# Antibody variants against a Vibrio addiction module antidote protein

The target was an addiction module antidote protein from Vibrio, or possibly one domain of it. The site was a largely helical surface with adjoining loops, where lysines, arginines and glutamates lay around a patch of aromatic and nonpolar residues.

Target sequence: MKETIEKINQAIERCEHQELAYQVGKIAREKGMSHLADKTGLSRETLYRTLSRKGNPCLKTVLVVMNELGLKLSCDQSS

Starting antibody Fv: VH: QVQLVQSGAEVKKPGASVKVSCKASGYTFTDLIIHWVRQAPGQGLEWMGYIFPSDGDTKYNEKFRGKATMTSDTSASTAYMELSSLRSDDTAVYYCARDYYPSLTMDYWGQGTTVTVSS VL: DIVMTQSPSTLSASVGDRVTITCKASQDIYDHLAWYQQKPGKAPKLLISDASSLQSGVPSRFSGSGSGTEFTLTISSLQPDDFATYFCQQDFSLTLTFGQGTKLEIK

Predicted structure:
Amino acid sequence: MKETIEKINQAIERCEHQELAYQVGKIAREKGMSHLADKTGLSRETLYRTLSRKGNPCLKTVLVVMNELGLKLSCDQSS
Amino acid sequence: QVQLVQSGAEVKKPGASVKVSCKASGYTFTDLIIHWVRQAPGQGLEWMGYIFPSDGDTKYNEKFRGKATMTSDTSASTAYMELSSLRSDDTAVYYCARDYYPSLTMDYWGQGTTVTVSS
Amino acid sequence: DIVMTQSPSTLSASVGDRVTITCKASQDIYDHLAWYQQKPGKAPKLLISDASSLQSGVPSRFSGSGSGTEFTLTISSLQPDDFATYFCQQDFSLTLTFGQGTKLEIK
Repeated sequence: MKETIEKINQAIERCEHQELAYQVGKIAREKGMSHLADKTGLSRETLYRTLSRKGNPCLKTVLVVMNELGLKLSCDQSS
Repeated sequence: QVQLVQSGAEVKKPGASVKVSCKASGYTFTDLIIHWVRQAPGQGLEWMGYIFPSDGDTKYNEKFRGKATMTSDTSASTAYMELSSLRSDDTAVYYCARDYYPSLTMDYWGQGTTVTVSS
Repeated sequence: DIVMTQSPSTLSASVGDRVTITCKASQDIYDHLAWYQQKPGKAPKLLISDASSLQSGVPSRFSGSGSGTEFTLTISSLQPDDFATYFCQQDFSLTLTFGQGTKLEIK
């Protein structure tokens, strides 16, 4: 879990959207895809297809899924 | 329990086609990619491509584009791979395998289908 | 295509030995590597994903390590059930590729 969160942060920093989708998908699998679909209102098909190694989830999907998984997005000004 | 059951062995002549089936059970068939992998006699594994059953989207290894056609029937929970214009070097065991979400690796495999092409 | 090269091609060992199999990628694939075991006449079995993550039900004597271009599979104390052929597979690129395999035989 801690390693996966570090990889998520790296993917965000590096603008690597497929790596972000993959790492979020790993947490989603652990928490349960049916439960996540129910709580987010997204179809199971959308979750499996977009939160994957070669996925391209829309921004809404990323935000809604990460929030349900207890993951916080924040931004800081670059130095 | 997850299971992939493939159709039986085939003996074909050069120039023929063959269609291998892969029936999935124990999970929601449309959730996950099905991969196809071949293994020539005494040789290693070679990835041929995959299909995403929910909408039929496919990705082929360029080596097999035009040779292999992957389809699925969601009502039967079955994936298919058709090989056309068979040649003797198409003789191999052909496996279907379920994707290990969210990776592109393969956690459950069918038993394999032997296709023999001889004149 | 990313070429995966395994070494050795054949390895002879005895029950109780520690064995190591190497897989090299032709380019950086980060940790996007899996290991499979295949016994004669049977389908491959996934052992390890993400270079080091052991699949459920796989004995703890199996371990994987490495990143970038060089990866290892280690069996800490070889058992009779472990004599098989082992394959690595990368899932970094859209075209998936396997190593040529390493046959582990009884000495």

Numbering runs sequentially along each chain. Binder residues carry the prefix VH or VL, and residues without one belong to the target. All structures and outcomes here came from prediction, and none was measured. Each swap was made in the parent sequence, meaning the best design up to that point.

## Trial 1: VH Y101→I

VH Y101→I scored far below the parent sequence. This CDR-H3 tyrosine had nestled among G25, R29, M33, Y48, L51 and S52, hydrogen bonding to the L51 backbone and, through its own backbone, to R29. The variant could not be placed reliably on the target. A shorter, β-branched isoleucine probably could not fill the space occupied by the flat ring.

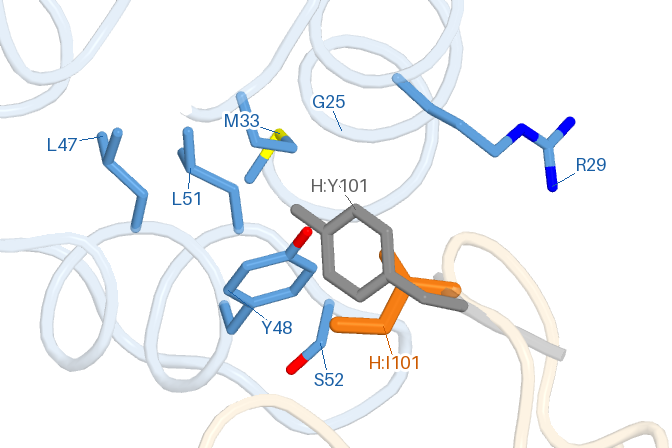
VH Y101→I overlaid on the parent's pose near R29, M33, Y48 and L51, with the old side chain gray, the new one orange and target residues blue. Each close-up shows one of several predicted models, with close polar atoms joined by dashes; the description keeps to bonds found in a majority of the models.

## Trial 2: VH S103→L

With VH S103→L, the design scored far below the parent sequence. The serine, in CDR-H3, had only grazed Y22, yet leucine left the binding mode uncertain. Since there was little contact to lose, crowding or a distorted loop seemed the likelier cause.

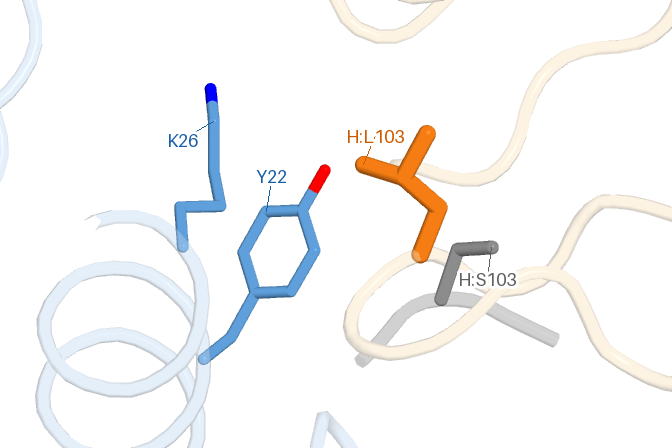
VH S103→L beside Y22 and K26.

## Trial 3: VL F92→R

The CDR-L3 swap VL F92→R scored above the parent sequence and was carried forward. Both residues made the same backbone hydrogen bond to K54. The differences lay in CDR-L1, where VL Y30 gained packing and a hydrogen bond with E16, while VL D31 came close to the like-charged E19. Arginine may have suited this acidic edge of the site, though its own contacts did not explain the gain.

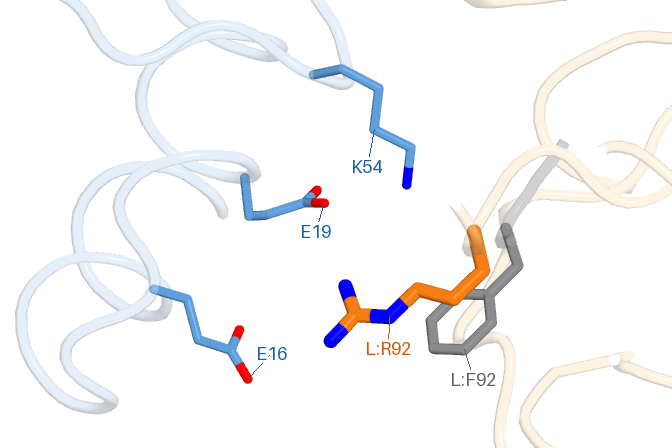
VL F92→R with E16, E19 and K54.

## Trial 4: VH P102→L

VH P102→L fell far below the parent sequence. The CDR-H3 proline had rested against Y22, G25 and K26 and shared a backbone-to-backbone hydrogen bond with R53. No dependable complex emerged with leucine. Proline restricts backbone rotation, so the swap may have loosened the loop while adding bulk against the target helix.

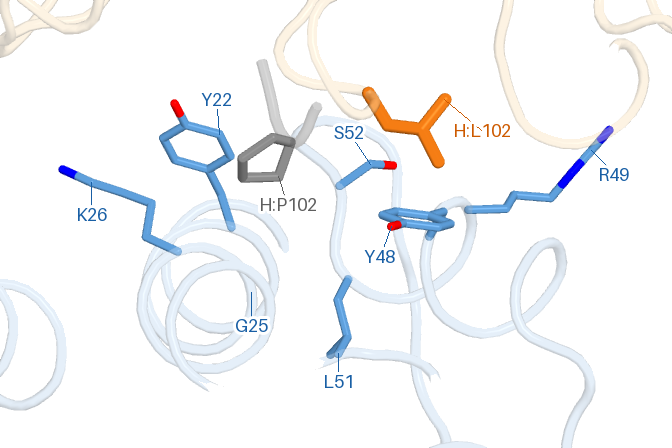
VH P102→L among Y22, G25, K26 and S52.

## Trial 5: VL H32→W

The variant carrying VL H32→W scored far below the parent sequence. Histidine at this CDR-L1 position had hydrogen bonded to E19 and R53 and lain against the arginine. With tryptophan, the antibody's placement was unresolved. The larger ring lacks histidine's acceptor nitrogen and probably fitted poorly between these charged side chains.

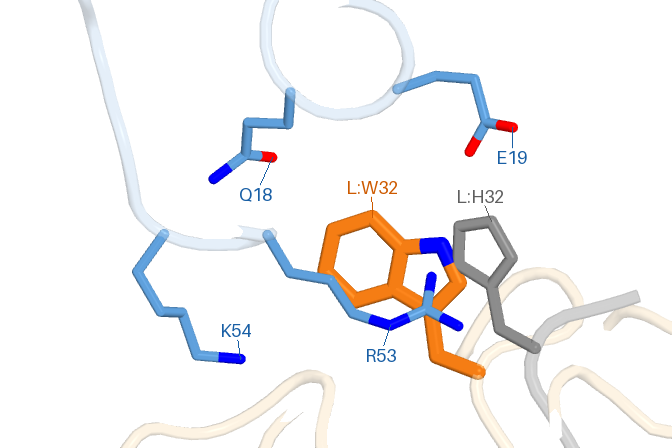
VL H32→W near Q18, E19, R53 and K54.

## Trial 6: VL D50→M

VL D50→M put the design far below the parent sequence. The CDR-L2 aspartate had formed salt bridges with K26 and R53, and had both touched and hydrogen bonded to Y22. The methionine variant had no trustworthy bound arrangement, plausibly because a neutral, greasy side chain left the basic patch without a countercharge.

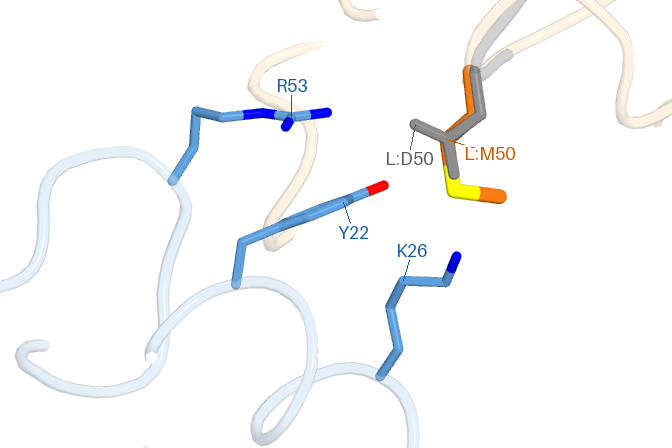
VL D50→M overlaid on the parent's pose, with Y22, K26 and R53.

## Trial 7: VH D57→G

In CDR-H2, VH D57→G scored far below the parent sequence. The aspartate had paired with R49 in a salt bridge, and without it the complex was poorly defined. Glycine both removes the charge and frees the backbone, and either effect could have contributed.

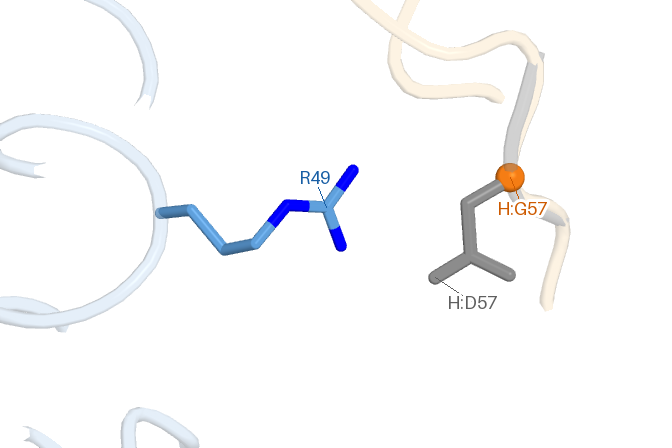
VH D57→G overlaid on the parent's pose beside R49.

## Trial 8: VH P102→A

The score for VH P102→A was far below that of the parent sequence. Where proline had fitted against Y22, G25 and K26, alanine gave no reliable fit to the target. Because alanine is small, excess bulk could not account for both this result and the leucine one. Loss of the proline ring's shape or rigidity was a better shared explanation.

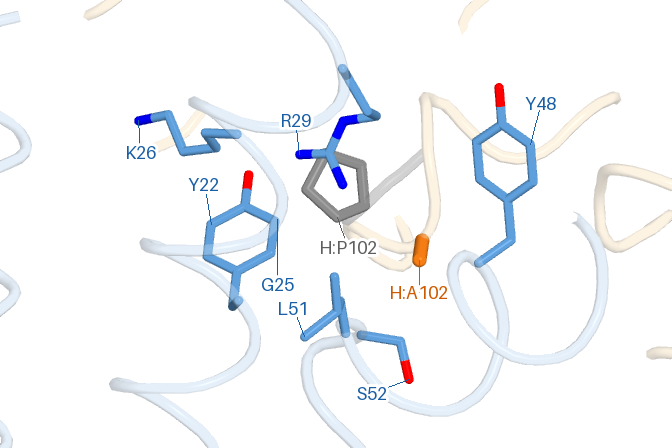
VH P102→A with Y22, G25, K26 and R29.

## Trial 9: VL D31→M

VL D31→M scored far below the parent sequence. This CDR-L1 aspartate had mixed surroundings, forming a salt bridge with K7 while sitting near the negative E19. Methionine would remove attraction and repulsion together, and its variant could not be positioned with confidence. The pairing with K7 may have been worth more than relief from E19.

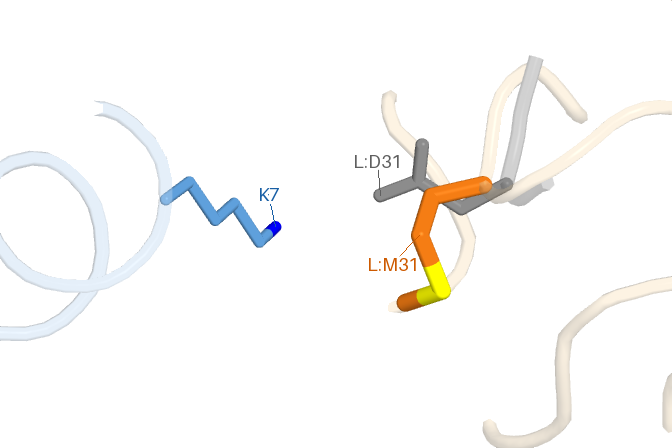
VL D31→M next to K7.

## Trial 10: VL Y30→K

After the swap VL Y30→K, the design came in far below the parent sequence. The CDR-L1 tyrosine had leaned on E16 and hydrogen bonded to it. Although lysine could in principle pair with a glutamate, no convincing complex was predicted. A flexible positive chain apparently could not stand in for the ring and its hydroxyl.

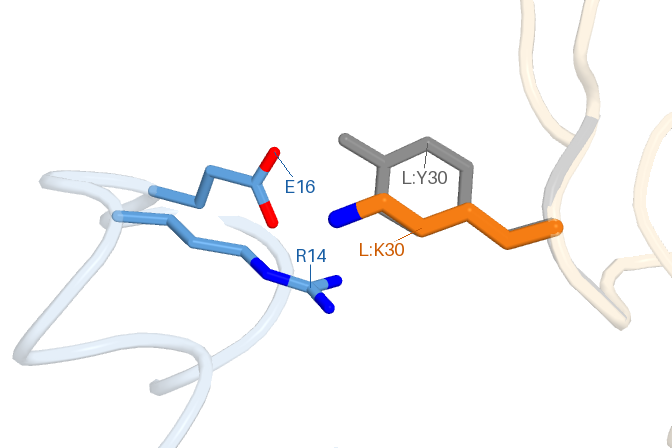
VL Y30→K overlaid on the parent's pose near R14 and E16.

## Trial 11: VH D107→F

VH D107→F scored below the parent sequence. Neither residue at this CDR-H3 position touched the target consistently, but a hydrogen bond between VH D31 and Y48 disappeared. The effect was presumably indirect, perhaps through a change in how the base of the loop was supported.

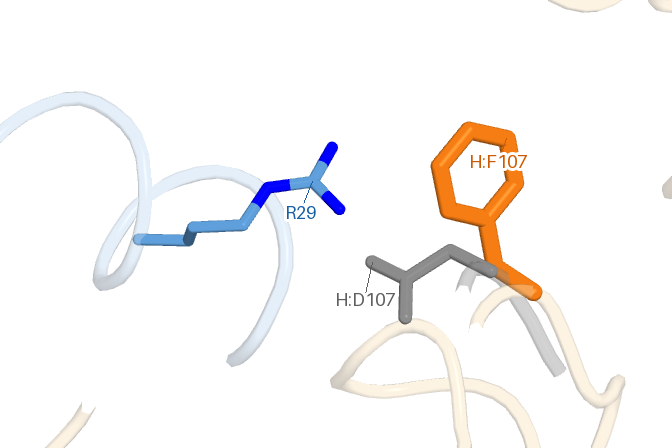
VH D107→F shown with R29.

## Trial 12: VH P102→T

VH P102→T left the design far below the parent sequence. Proline's fit against Y22, G25 and K26 and its backbone bond to R53 gave way to an uncertain binding mode. Large, small and polar replacements had now fared alike, which suggested that the loop depended on the conformation proline imposed.

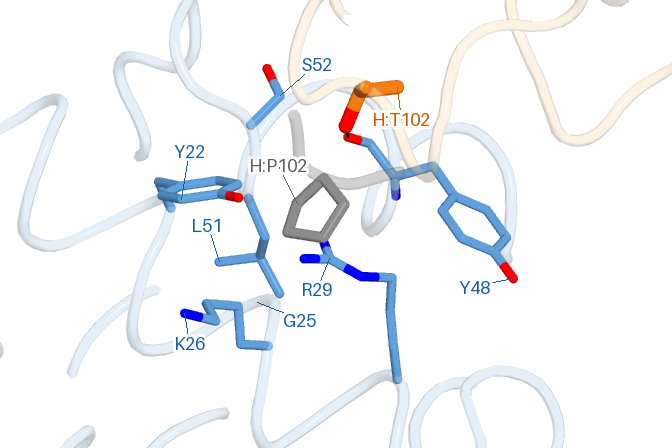
VH P102→T among Y22, G25, K26 and S52.

## Trial 13: VH Y101→F

The design with VH Y101→F scored above the parent sequence and replaced it. Phenylalanine kept the packing with G25, R29, M33, Y48, L51 and S52 and the backbone bond to R29, giving up the hydroxyl's bond to L51. Taken with the isoleucine result, this implied that the pocket favored an aromatic ring and had no need of the hydroxyl.

Elsewhere, VH I33 and VH Y50 settled against K54, VL R92 formed a salt bridge with E19, and VL D31 no longer sat close to that glutamate. VH D31 lost its hydrogen bond to Y48, and VL D50 its packing with Y22. Some of the benefit may have come from this wider adjustment.

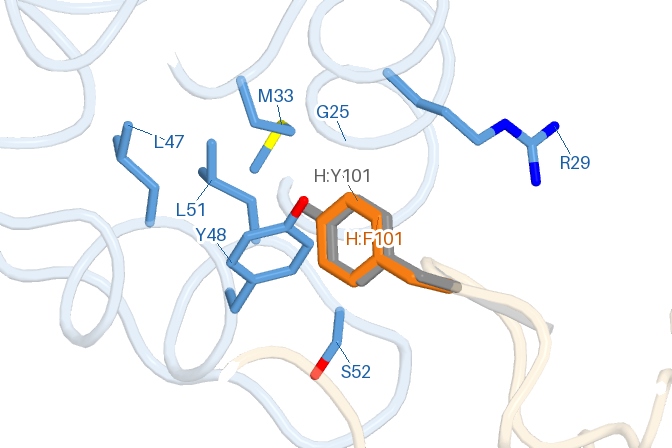
VH Y101→F surrounded by G25, R29, M33, Y48, L51 and S52.

## Trial 14: VH L32→I

VH L32→I, in CDR-H1, scored below the parent sequence. Both isomers lay against Y48, but neighboring VH I33 lost contact with K54, while VL D91 gained a salt bridge with R53. Branching closer to the backbone may have nudged the loop, although these mixed changes gave no clear cause.

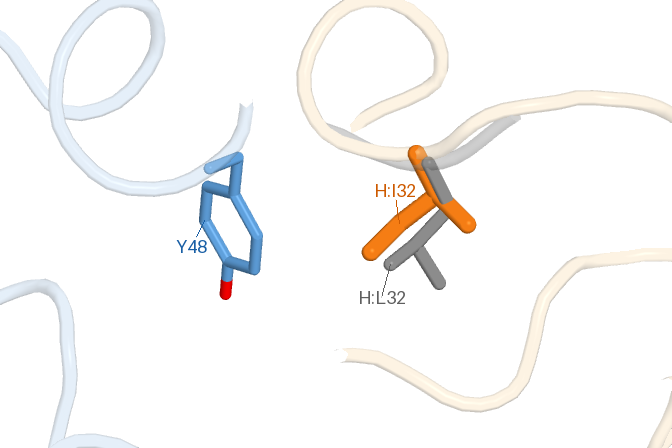
VH L32→I beside Y48.

## Trial 15: VL Y30→V

With VL Y30→V, the score dropped below that of the parent sequence. Tyrosine had hydrogen bonded to E16 and rested on E16 and E19, whereas valine made no lasting contact. VL R92 lost its salt bridge with E19, VL D31 again approached that glutamate, and VH L104 came away from R53.

R53 gained salt bridges with VL D50 and VL D91 and was no longer near the like-charged VL R92, but this evidently did not compensate. As with lysine, the result pointed to tyrosine's ring and hydroxyl as a good match for the acidic edge.

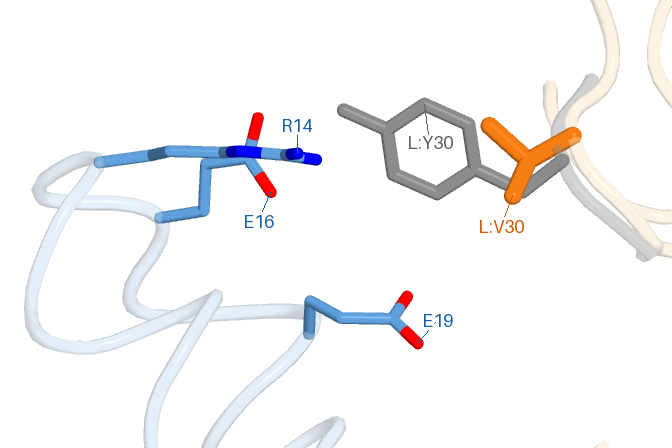
VL Y30→V with R14, E16 and E19.

## Trial 16: VL D50→R

VL D50→R scored far below the parent sequence. In this parent the aspartate's steady contact was a hydrogen bond to Y22, and arginine left the antibody without a credible docking position. A long positive side chain near K26 was probably repelled. Together with the methionine result, this argued for a short acidic residue here.

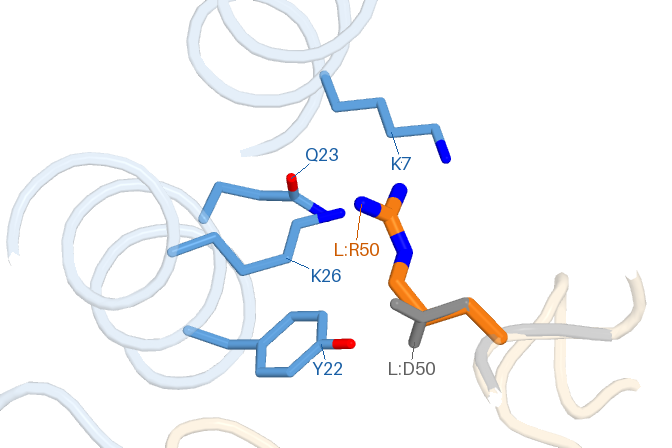
VL D50→R overlaid on the parent's pose, with K7, Y22, Q23 and K26.

## Trial 17: VH D99→E

The CDR-H3 swap VH D99→E scored above the parent sequence and was kept. Aspartate had made no consistent contact with the target, while glutamate formed a salt bridge with K54. VH P102 also gained contact with S52. The extra methylene probably carried the same negative charge just far enough to reach the lysine.

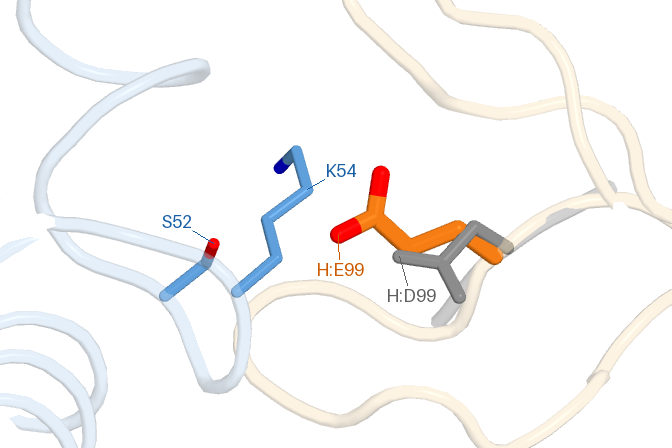
VH D99→E near S52 and K54.

## The best design

The best design combined VL F92→R/VH Y101→F/VH D99→E. It scored far above the starting antibody, and its interface was predicted with confidence.

Final sequence: VH: QVQLVQSGAEVKKPGASVKVSCKASGYTFTDLIIHWVRQAPGQGLEWMGYIFPSDGDTKYNEKFRGKATMTSDTSASTAYMELSSLRSDDTAVYYCAREYFPSLTMDYWGQGTTVTVSS VL: DIVMTQSPSTLSASVGDRVTITCKASQDIYDHLAWYQQKPGKAPKLLISDASSLQSGVPSRFSGSGSGTEFTLTISSLQPDDFATYFCQQDRSLTLTFGQGTKLEIK

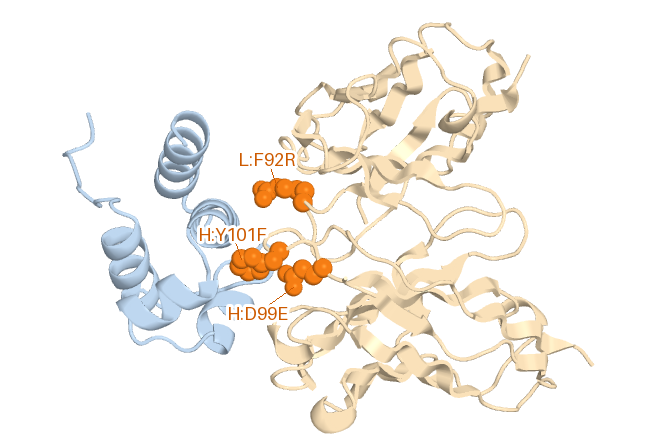
The whole final complex, with the target pale blue, the binder pale orange and side chains that differ from the start as orange spheres.

## What this target wants from a binder

At the center, the predictions favored an aromatic ring at VH 101, preferably phenylalanine, in the pocket lined by M33, Y48 and L51. Beside it they favored proline at VH 102 against the Y22 helix, and serine over bulky leucine at VH 103. Against Y48, leucine at VH 32 was preferred to isoleucine.

Around this core, they favored acidic side chains within reach of the target's basic ones: VH E99 for K54, VL D50 for K26 and VL D31 for K7. VH D31 and VH D55 paired with R44 and R49 but were never varied. Aspartate was also preferred to glycine at VH 57, although its salt bridge was absent from the final model. Along the acidic edge at E16 and E19, the favored residues were VL Y30, VL H32 and VL R92, which offered rings able to hydrogen bond and a positive charge.

The predictions argued against replacing the CDR-H3 proline, trading the rings at VH 101 or VL 30 for nonaromatic side chains, enlarging VH 103 or VL 32, and removing or reversing the tested negative charges, even at VH 107, which had no steady contact with the target.